# Minibinder design against an archease domain-containing protein

The binder covered a stretch of β-strands and neighbouring loops on an archease domain-containing protein from Candidatus Acetothermia bacterium. This surface mixed hydrophobic side chains with charged ones and ran out to the target's C-terminal tail. Every structure and binding outcome here came from prediction, and nothing was measured.

Target sequence: MEEIIIQRDEQNRILGLTGRGMEEGSLATTSTLHFLQATISSMTDYLHVTPDFSVGKELHLVVDRSDSHLNREIDAIMETLVIGLKMLAKEYPGDFVVHEATVSIRV

Starting binder, a 66-residue helical miniprotein: SSFLQDVAKEAKKRLKNPEARKALEEMSDEELVAFFKKEFGMSPQRALFFLSLVREEGFDEFVENA

Folding the sequences together gives this model.
């Protein structure tokens, strides 16, 4: 079972995502990686920001919001990615799930 | 290596020392966010992402999965 977790702040802006249960040769994993590469290339080639992307036992994409003038553009790209991943999960309901988590600081 | 993997390497080194491990594991959420910002130059949003990851997995799993 592939799982994508979208981490958001309390203002609902996307901080990044974590991928678990990626499986070599699966259509869901391959499609996820293509969506992620298109997203990364959009940020690097058109926005000139470099998100942090790593693939270990888990997959992580960490959004770079250091330039606040780009927040609308970053949101448009990242929300489009999330929509695409949710559409993909609907096509593979036994193999792929997308969850969201809101990050907050505990007292 | 990625930025996330660099953070994991530094965490791994600190976790080898029992006193440093205890200091990291006893940090509040606010202290850990401040630690990420100070030690790695993270923006507030990036520090929140790493806080979420460490709180869900714990430091040992974060280092292993990176």
């Amino acid at each position: 079972m592939e799982e994508i977790i979208i981490q958001r702040d309390e203002q609902n802006r996307i901080l990044g995502l974590t991928g678990r249960g990626m499986e070599e040769g699966s259509l869901a994993t391959t499609s996820t990686l293509h969506f992620l590469q298109a997203t990364i290339s959009s940020m690097t080639d058109y926005l000139h920001v470099t998100p942090d992307f790593s693939v270990g036992k888990e997959l992580h994409l960490v959004v770079d919001r250091s330039d606040s003038h780009l927040n609308r553009e970053i949101d448009a790209i990242m929300e489009t990615l999330v929509i695409g991943l949710k559409m993909l999960a609907k096509e593979y309901p036994g193999d792929f799930v997308v969850h969201e988590a809101t990050v907050s600081i505990r007292v | 290596s990625s930025f996330l993997q660099d953070v994991a390497k530094e965490a791994k080194k600190r976790l080898k020392n029992p006193e440093a491990r205890k200091a990291l594991e006893e940090m509040s959420d606010e202290e850990l966010v401040a630690f990420f910002k100070k030690e790695f130059g993270m923006s507030p949003q990036r520090a929140l992402f790493f806080l979420s990851l460490v709180r869900e997995e714990g430091f040992d799993e974060f280092v292993e999965n990176a």

Binder helix 4 lay across the strands, helix 1 met target D52 and S54, helix 3 reached the tail, and helix 5 touched the loop carrying target K57. Each candidate was built on the baseline, meaning the best design so far, and compared with it. Mutations always refer to the binder.

## The strand face and its rim

F3K+Q5F+Q45E was predicted to weaken binding greatly. In helix 1, K3 kept the backbone hydrogen bond to target D52 but lost the ring's packing, and F5 did not replace the glutamine's contact with target S54. E45 in helix 4 still packed against target L15 and R65. Binder L4 and N65 also lost backbone bonds, suggesting that both ends had loosened.

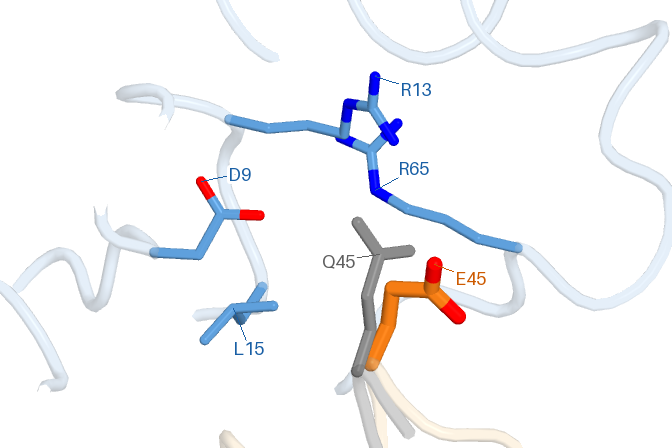
Q45E near target D9, L15 and R65, with the old side chain gray, the new one orange and target residues blue. Each close-up shows one of several predicted models, with close polar atoms joined by dashes; the text goes by what most predictions agree on, which may be fewer bonds.

It seemed from the prediction that F3E+D29I+E56W left affinity far lower. The variant could not be placed reliably. It put an acid beside target D52, changed a helix 3 residue bonded to target R106, and removed a salt bridge to target R20, any of which might have mattered.

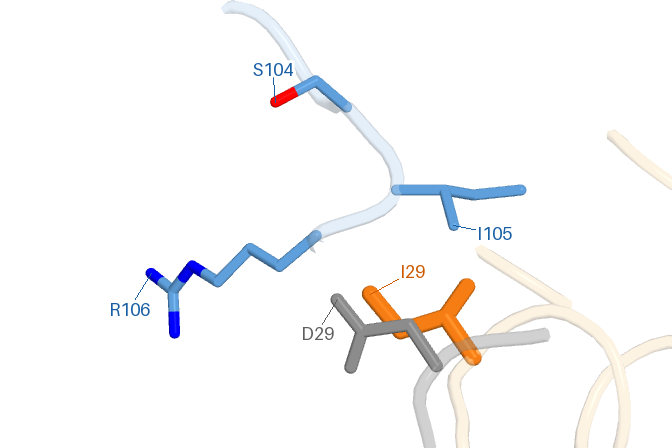
D29I near target S104, I105 and R106, with the variant laid onto the earlier design's pose.

What E57R did to modelled binding was reduce it sharply. This helix 4 glutamate had paired with target R20 while sitting near the like-charged target E58, and arginine reversed both relationships. Binder Q5 and N65 also lost contacts, so the charge swap may not have been the whole cause.

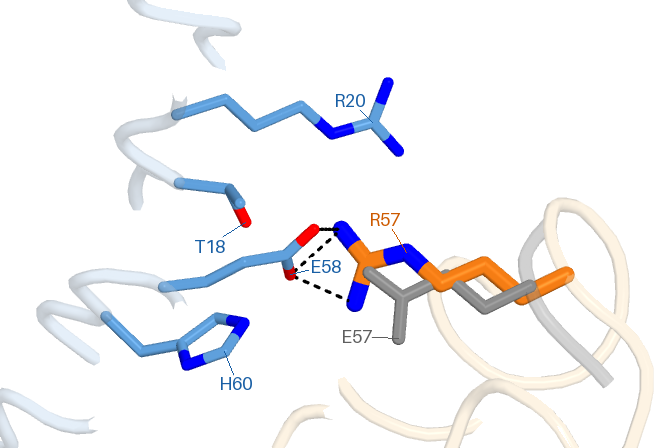
E57R with target T18, R20, E58 and H60.

The predicted affinity of E30D+L53E+A66M sank far below the baseline. The shorter D30 hardly reached target I105, while M66 gained packing against target H60. In helix 4, E53 hydrogen-bonded to target Q7, T18 and H60 but brought its charge near target E58. Helix 1 lost its backbone bonds to target D52, and the new polar contacts apparently did not compensate.

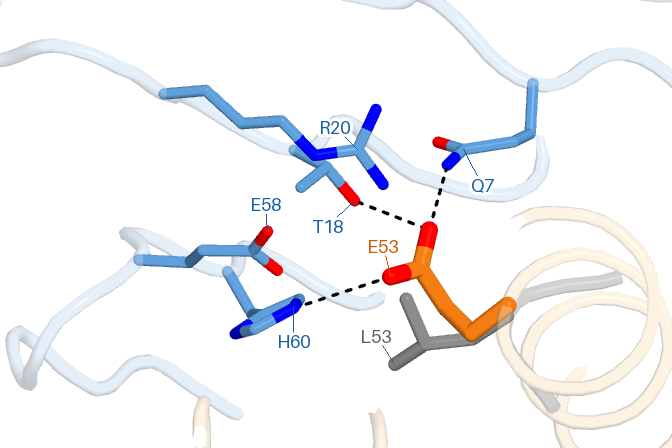
L53E among target Q7, T18, R20, E58 and H60.

Grafting Q5L+F49W+N65H onto the baseline greatly loosened its computed grip. No dependable pose emerged. Binder F49 had sat in the middle of helix 4's footprint, against target Q7, L15, G16, L17, H60 and V62. Tryptophan may have been too large there, although the other mutations also altered contacting residues.

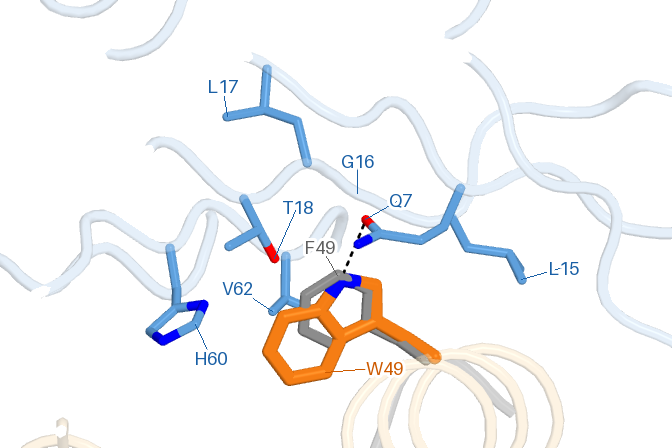
F49W among target Q7, L15, G16, L17, H60 and V62.

L4R+L48W+E57L was expected to weaken binding severely, and its placement was uncertain. Binder L4 had rested on target H60, L48 on target V103 and I105, and E57 had paired with target R20. Added charge, added bulk and a lost salt bridge were all plausible causes.

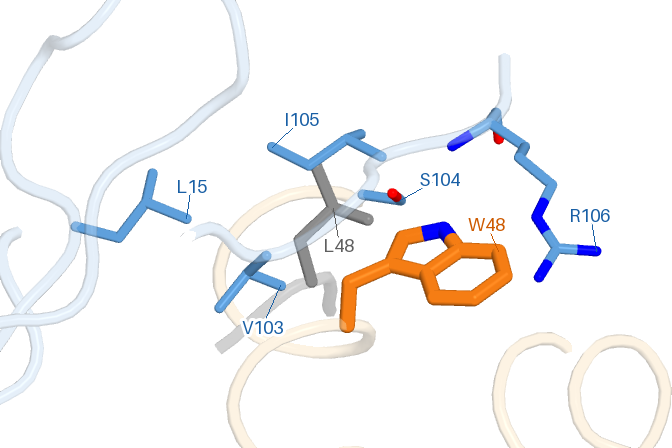
L48W beside target L15, V103, I105 and R106.

R46E+L53R+E56L appeared to leave predicted affinity much lower. The model settled on no clear arrangement. Within helix 4, the mutations reversed a charge near target D64, replaced the leucine on target H60 with a long cation, and removed the acid paired with target R20. Their effects could not be separated.

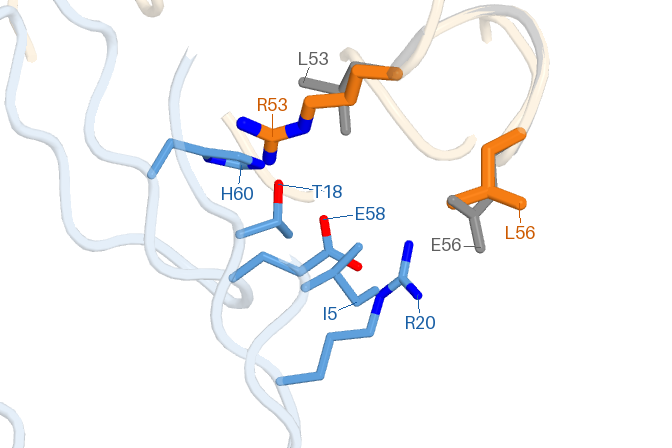
L53R and E56L near target I5, T18, R20 and H60, with the variant laid onto the earlier design's pose.

## Helix 4, the target's tail and the outer surface

The effect of P44E+R55Q+E57R on modelled binding was to improve it, and this candidate became the baseline. Binder R55 had made no steady contact, whereas Q55 hydrogen-bonded to the backbone of target S104 and packed against target R106. A neutral amide plausibly suited that arginine's neighbourhood better than another cation. Position 44 stayed out of contact, and R57 again paired with target E58. Since E57R alone had lost ground, P44E, R55Q or both probably made the difference.

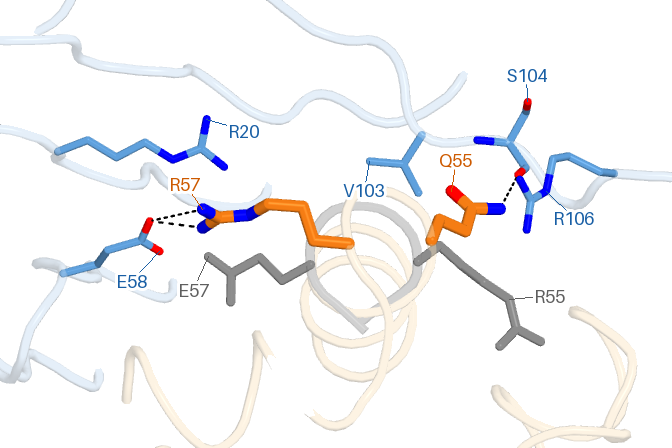
E57R and R55Q with target R20, E58, V103, S104 and R106.

With E39R, computed affinity fell below the new baseline. Neither side chain at this helix 3 position contacted the target steadily. Binder Q5 left target S54 and binder N65 lost its backbone bond to target K57, but the contacts did not show why.

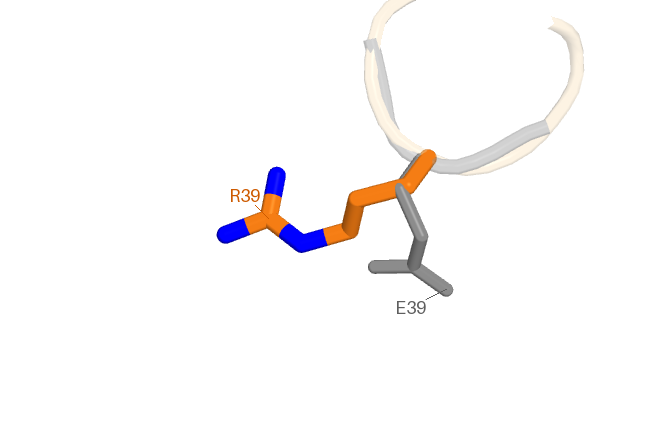
E39R, with no target residue close enough to draw.

Adding F49E+Q55N+E56P loosened the predicted grip drastically and left no trustworthy pose. It put a charge against the hydrophobic target L15 and V62, shortened the amide that reached target S104, and introduced a proline likely to distort helix 4.

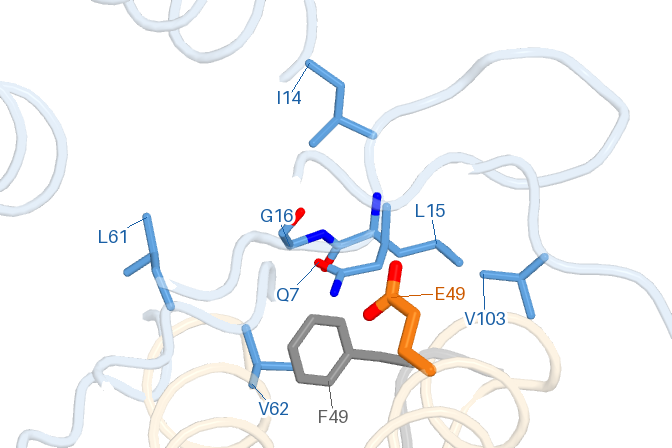
F49E near target Q7, L15, G16 and V62, with the variant laid onto the earlier design's pose.

K13E was predicted to weaken binding substantially. This helix 1 position had no steady target contact before or after. Binder L48 gained packing on target L15 and binder N65 lost its backbone bond to target K57, which hardly explained so large a drop.

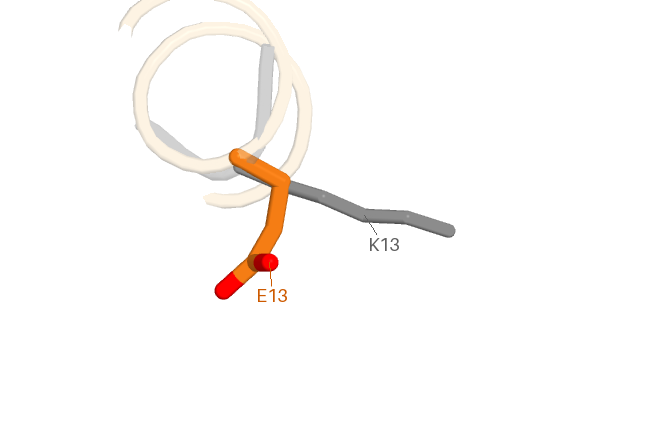
K13E, with no target residue near enough to show.

By the model's account, E30D+F49E+S52Y left affinity far lower. Its docking was unresolved. Besides again trading the central ring for an acid, it shortened the side chain on target I105 and put a bulky tyrosine where a small serine had fitted against target V103.

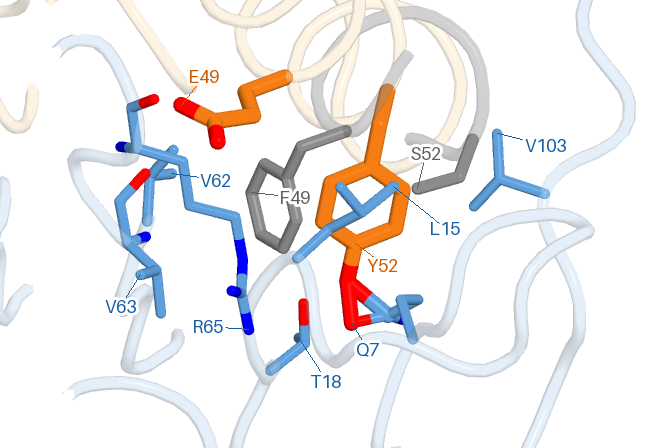
F49E and S52Y with target Q7, L15, T18, V62 and V103.

What D29E+L48E+L53F did to expected binding was cut it heavily, with no convincing complex to inspect. Baseline D29 had formed a salt bridge and a hydrogen bond with target R106, which a longer acid might have disturbed. E48 brought charge to the hydrophobic target V103, and F53 added bulk at target H60.

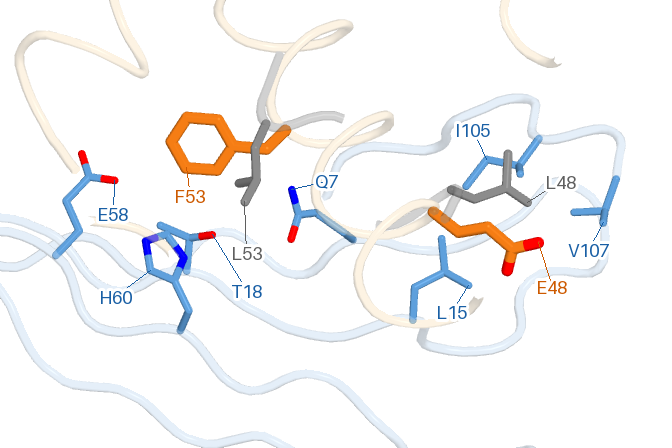
L48E and L53F with target Q7, L15, T18, H60 and I105.

## The strand edge and the flanking loops

The S2R variant's predicted affinity dropped below the baseline. Serine, just ahead of helix 1, had packed against target S54, while arginine only grazed target D52 and formed no salt bridge. Binder L4 and N65 lost backbone bonds and Q5 lost its packing, suggesting that the long side chain unsettled this edge.

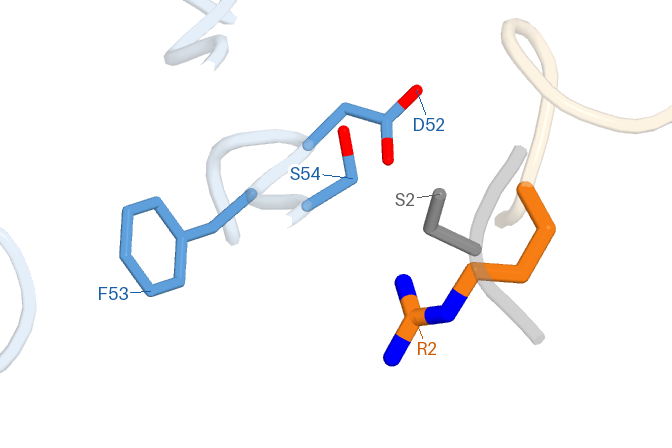
S2R beside target D52, F53 and S54.

Grafting on R21K+Q55E+R57L greatly slackened the modelled grip, and the binder's position became uncertain. R21 in helix 2 had made no steady contact. Glutamate at 55 lacked the amide that could donate a hydrogen bond to the backbone of target S104, and leucine at 57 could not pair with target E58. Either loss might have contributed.

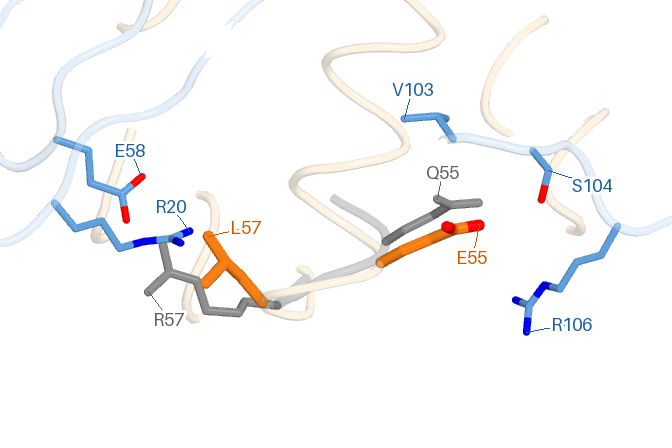
Q55E and R57L with target R20, E58, S104 and R106.

D29N+L51R+L53A was computed to weaken binding by a wide margin. No pose was credible enough to read. The mutations neutralised the partner of target R106, placed a cation near the same tail, and trimmed the leucine on target H60, so both charge and packing may have suffered.

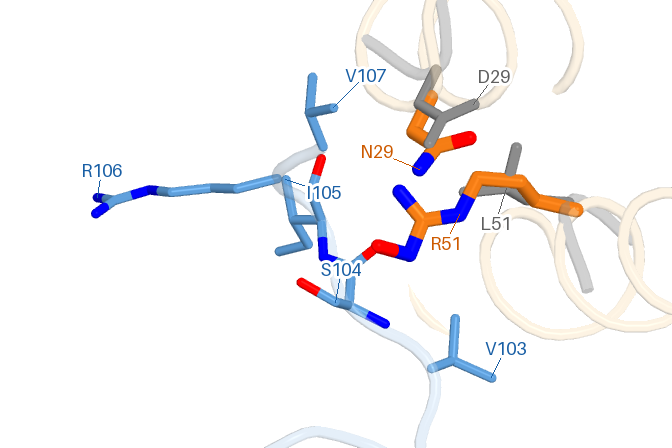
L51R and D29N along target V103, S104, I105 and R106.

It seemed that D29M+L51M+A66Y left predicted affinity much lower. M29 kept packing on target I105 but lost its hold on target R106, and M51 made no steady contact. Y66 exchanged a backbone bond with target G56 for hydrogen bonding and packing at target H60. Binder R46 gained a salt bridge to target D52, but helix 1 lost its backbone bonds to that residue, as it had in the A66M candidate.

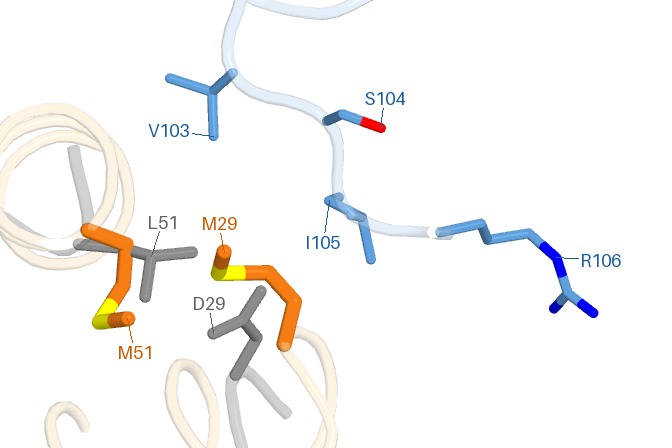
D29M and L51M beside target V103, S104, I105 and R106.

## The outer surface and the first strand

What A11I+K13E+E39R did to predicted binding was improve it, and all three mutations entered the baseline. None of these helix 1 and helix 3 positions touched the target steadily, so contacts did not explain the gain. K13E and E39R had each lost ground alone. Their opposite charge changes may have balanced, or isoleucine may have firmed up the fold, but neither idea was tested separately.

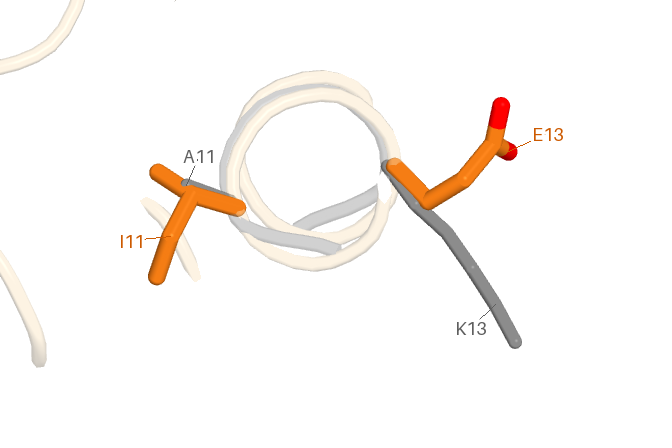
A11I and K13E, with no target residue within drawing range.

With E56L, modelled affinity rose above the baseline, and the mutation was kept. This helix 4 position gave up its salt bridge to target R20 and packed against target I5 and Q7, where a nonpolar side chain plausibly gained more than an exposed ion pair had offered. Binder Q45 added hydrogen bonds to the target backbone and L48 reached target L15, while F49 lost target L17 and H60. The earlier loss involving E56L had included R46E+L53R and used a different baseline.

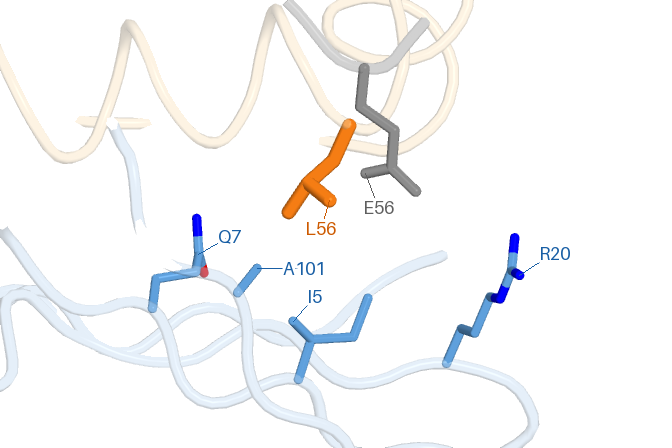
E56L with target I5, Q7, R20 and A101.

## What this surface favored

The best design carried A11I+K13E+E39R+P44E+R55Q+E56L+E57R. It had a confidently modelled interface and was predicted to bind far better than the starting binder.

Final binder: SSFLQDVAKEIKERLKNPEARKALEEMSDEELVAFFKKRFGMSEQRALFFLSLVQLRGFDEFVENA

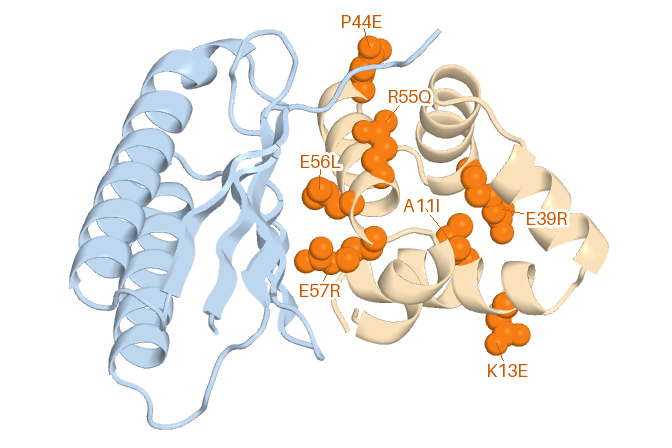
The final complex, with the target pale blue, the binder pale orange and side chains that differ from the start as orange spheres.

The predictions favored a mostly hydrophobic helix 4, with F49 over target L15, G16 and V62, L48 on target L15 and V103, and L53 on target H60. A small S52 and the amide of Q45 supplied hydrogen bonds alongside. Leucine at 56, against target I5 and Q7, was the only improvement isolated to one mutation.

At the target's tail, the favored designs kept an acid at binder 29 for target R106, glutamate at 30 against target I105, and a neutral amide at 55 for the backbone of target S104. Binder R57 paired with target E58 but was favored only in combination. The backbone bonds from binder F3 and L4 to target D52, and from binder N65 to target K57, looked worth preserving, since many poorer candidates lost some of them.

The predictions argued against charge or extra bulk at binder 48, 49 and 53, and against large side chains at 2 and 66. Apart from S2R, those warnings rested on combined mutations and applied less surely to any one position. Charge changes away from the interface were best judged in context, because their predicted effect depended on what accompanied them.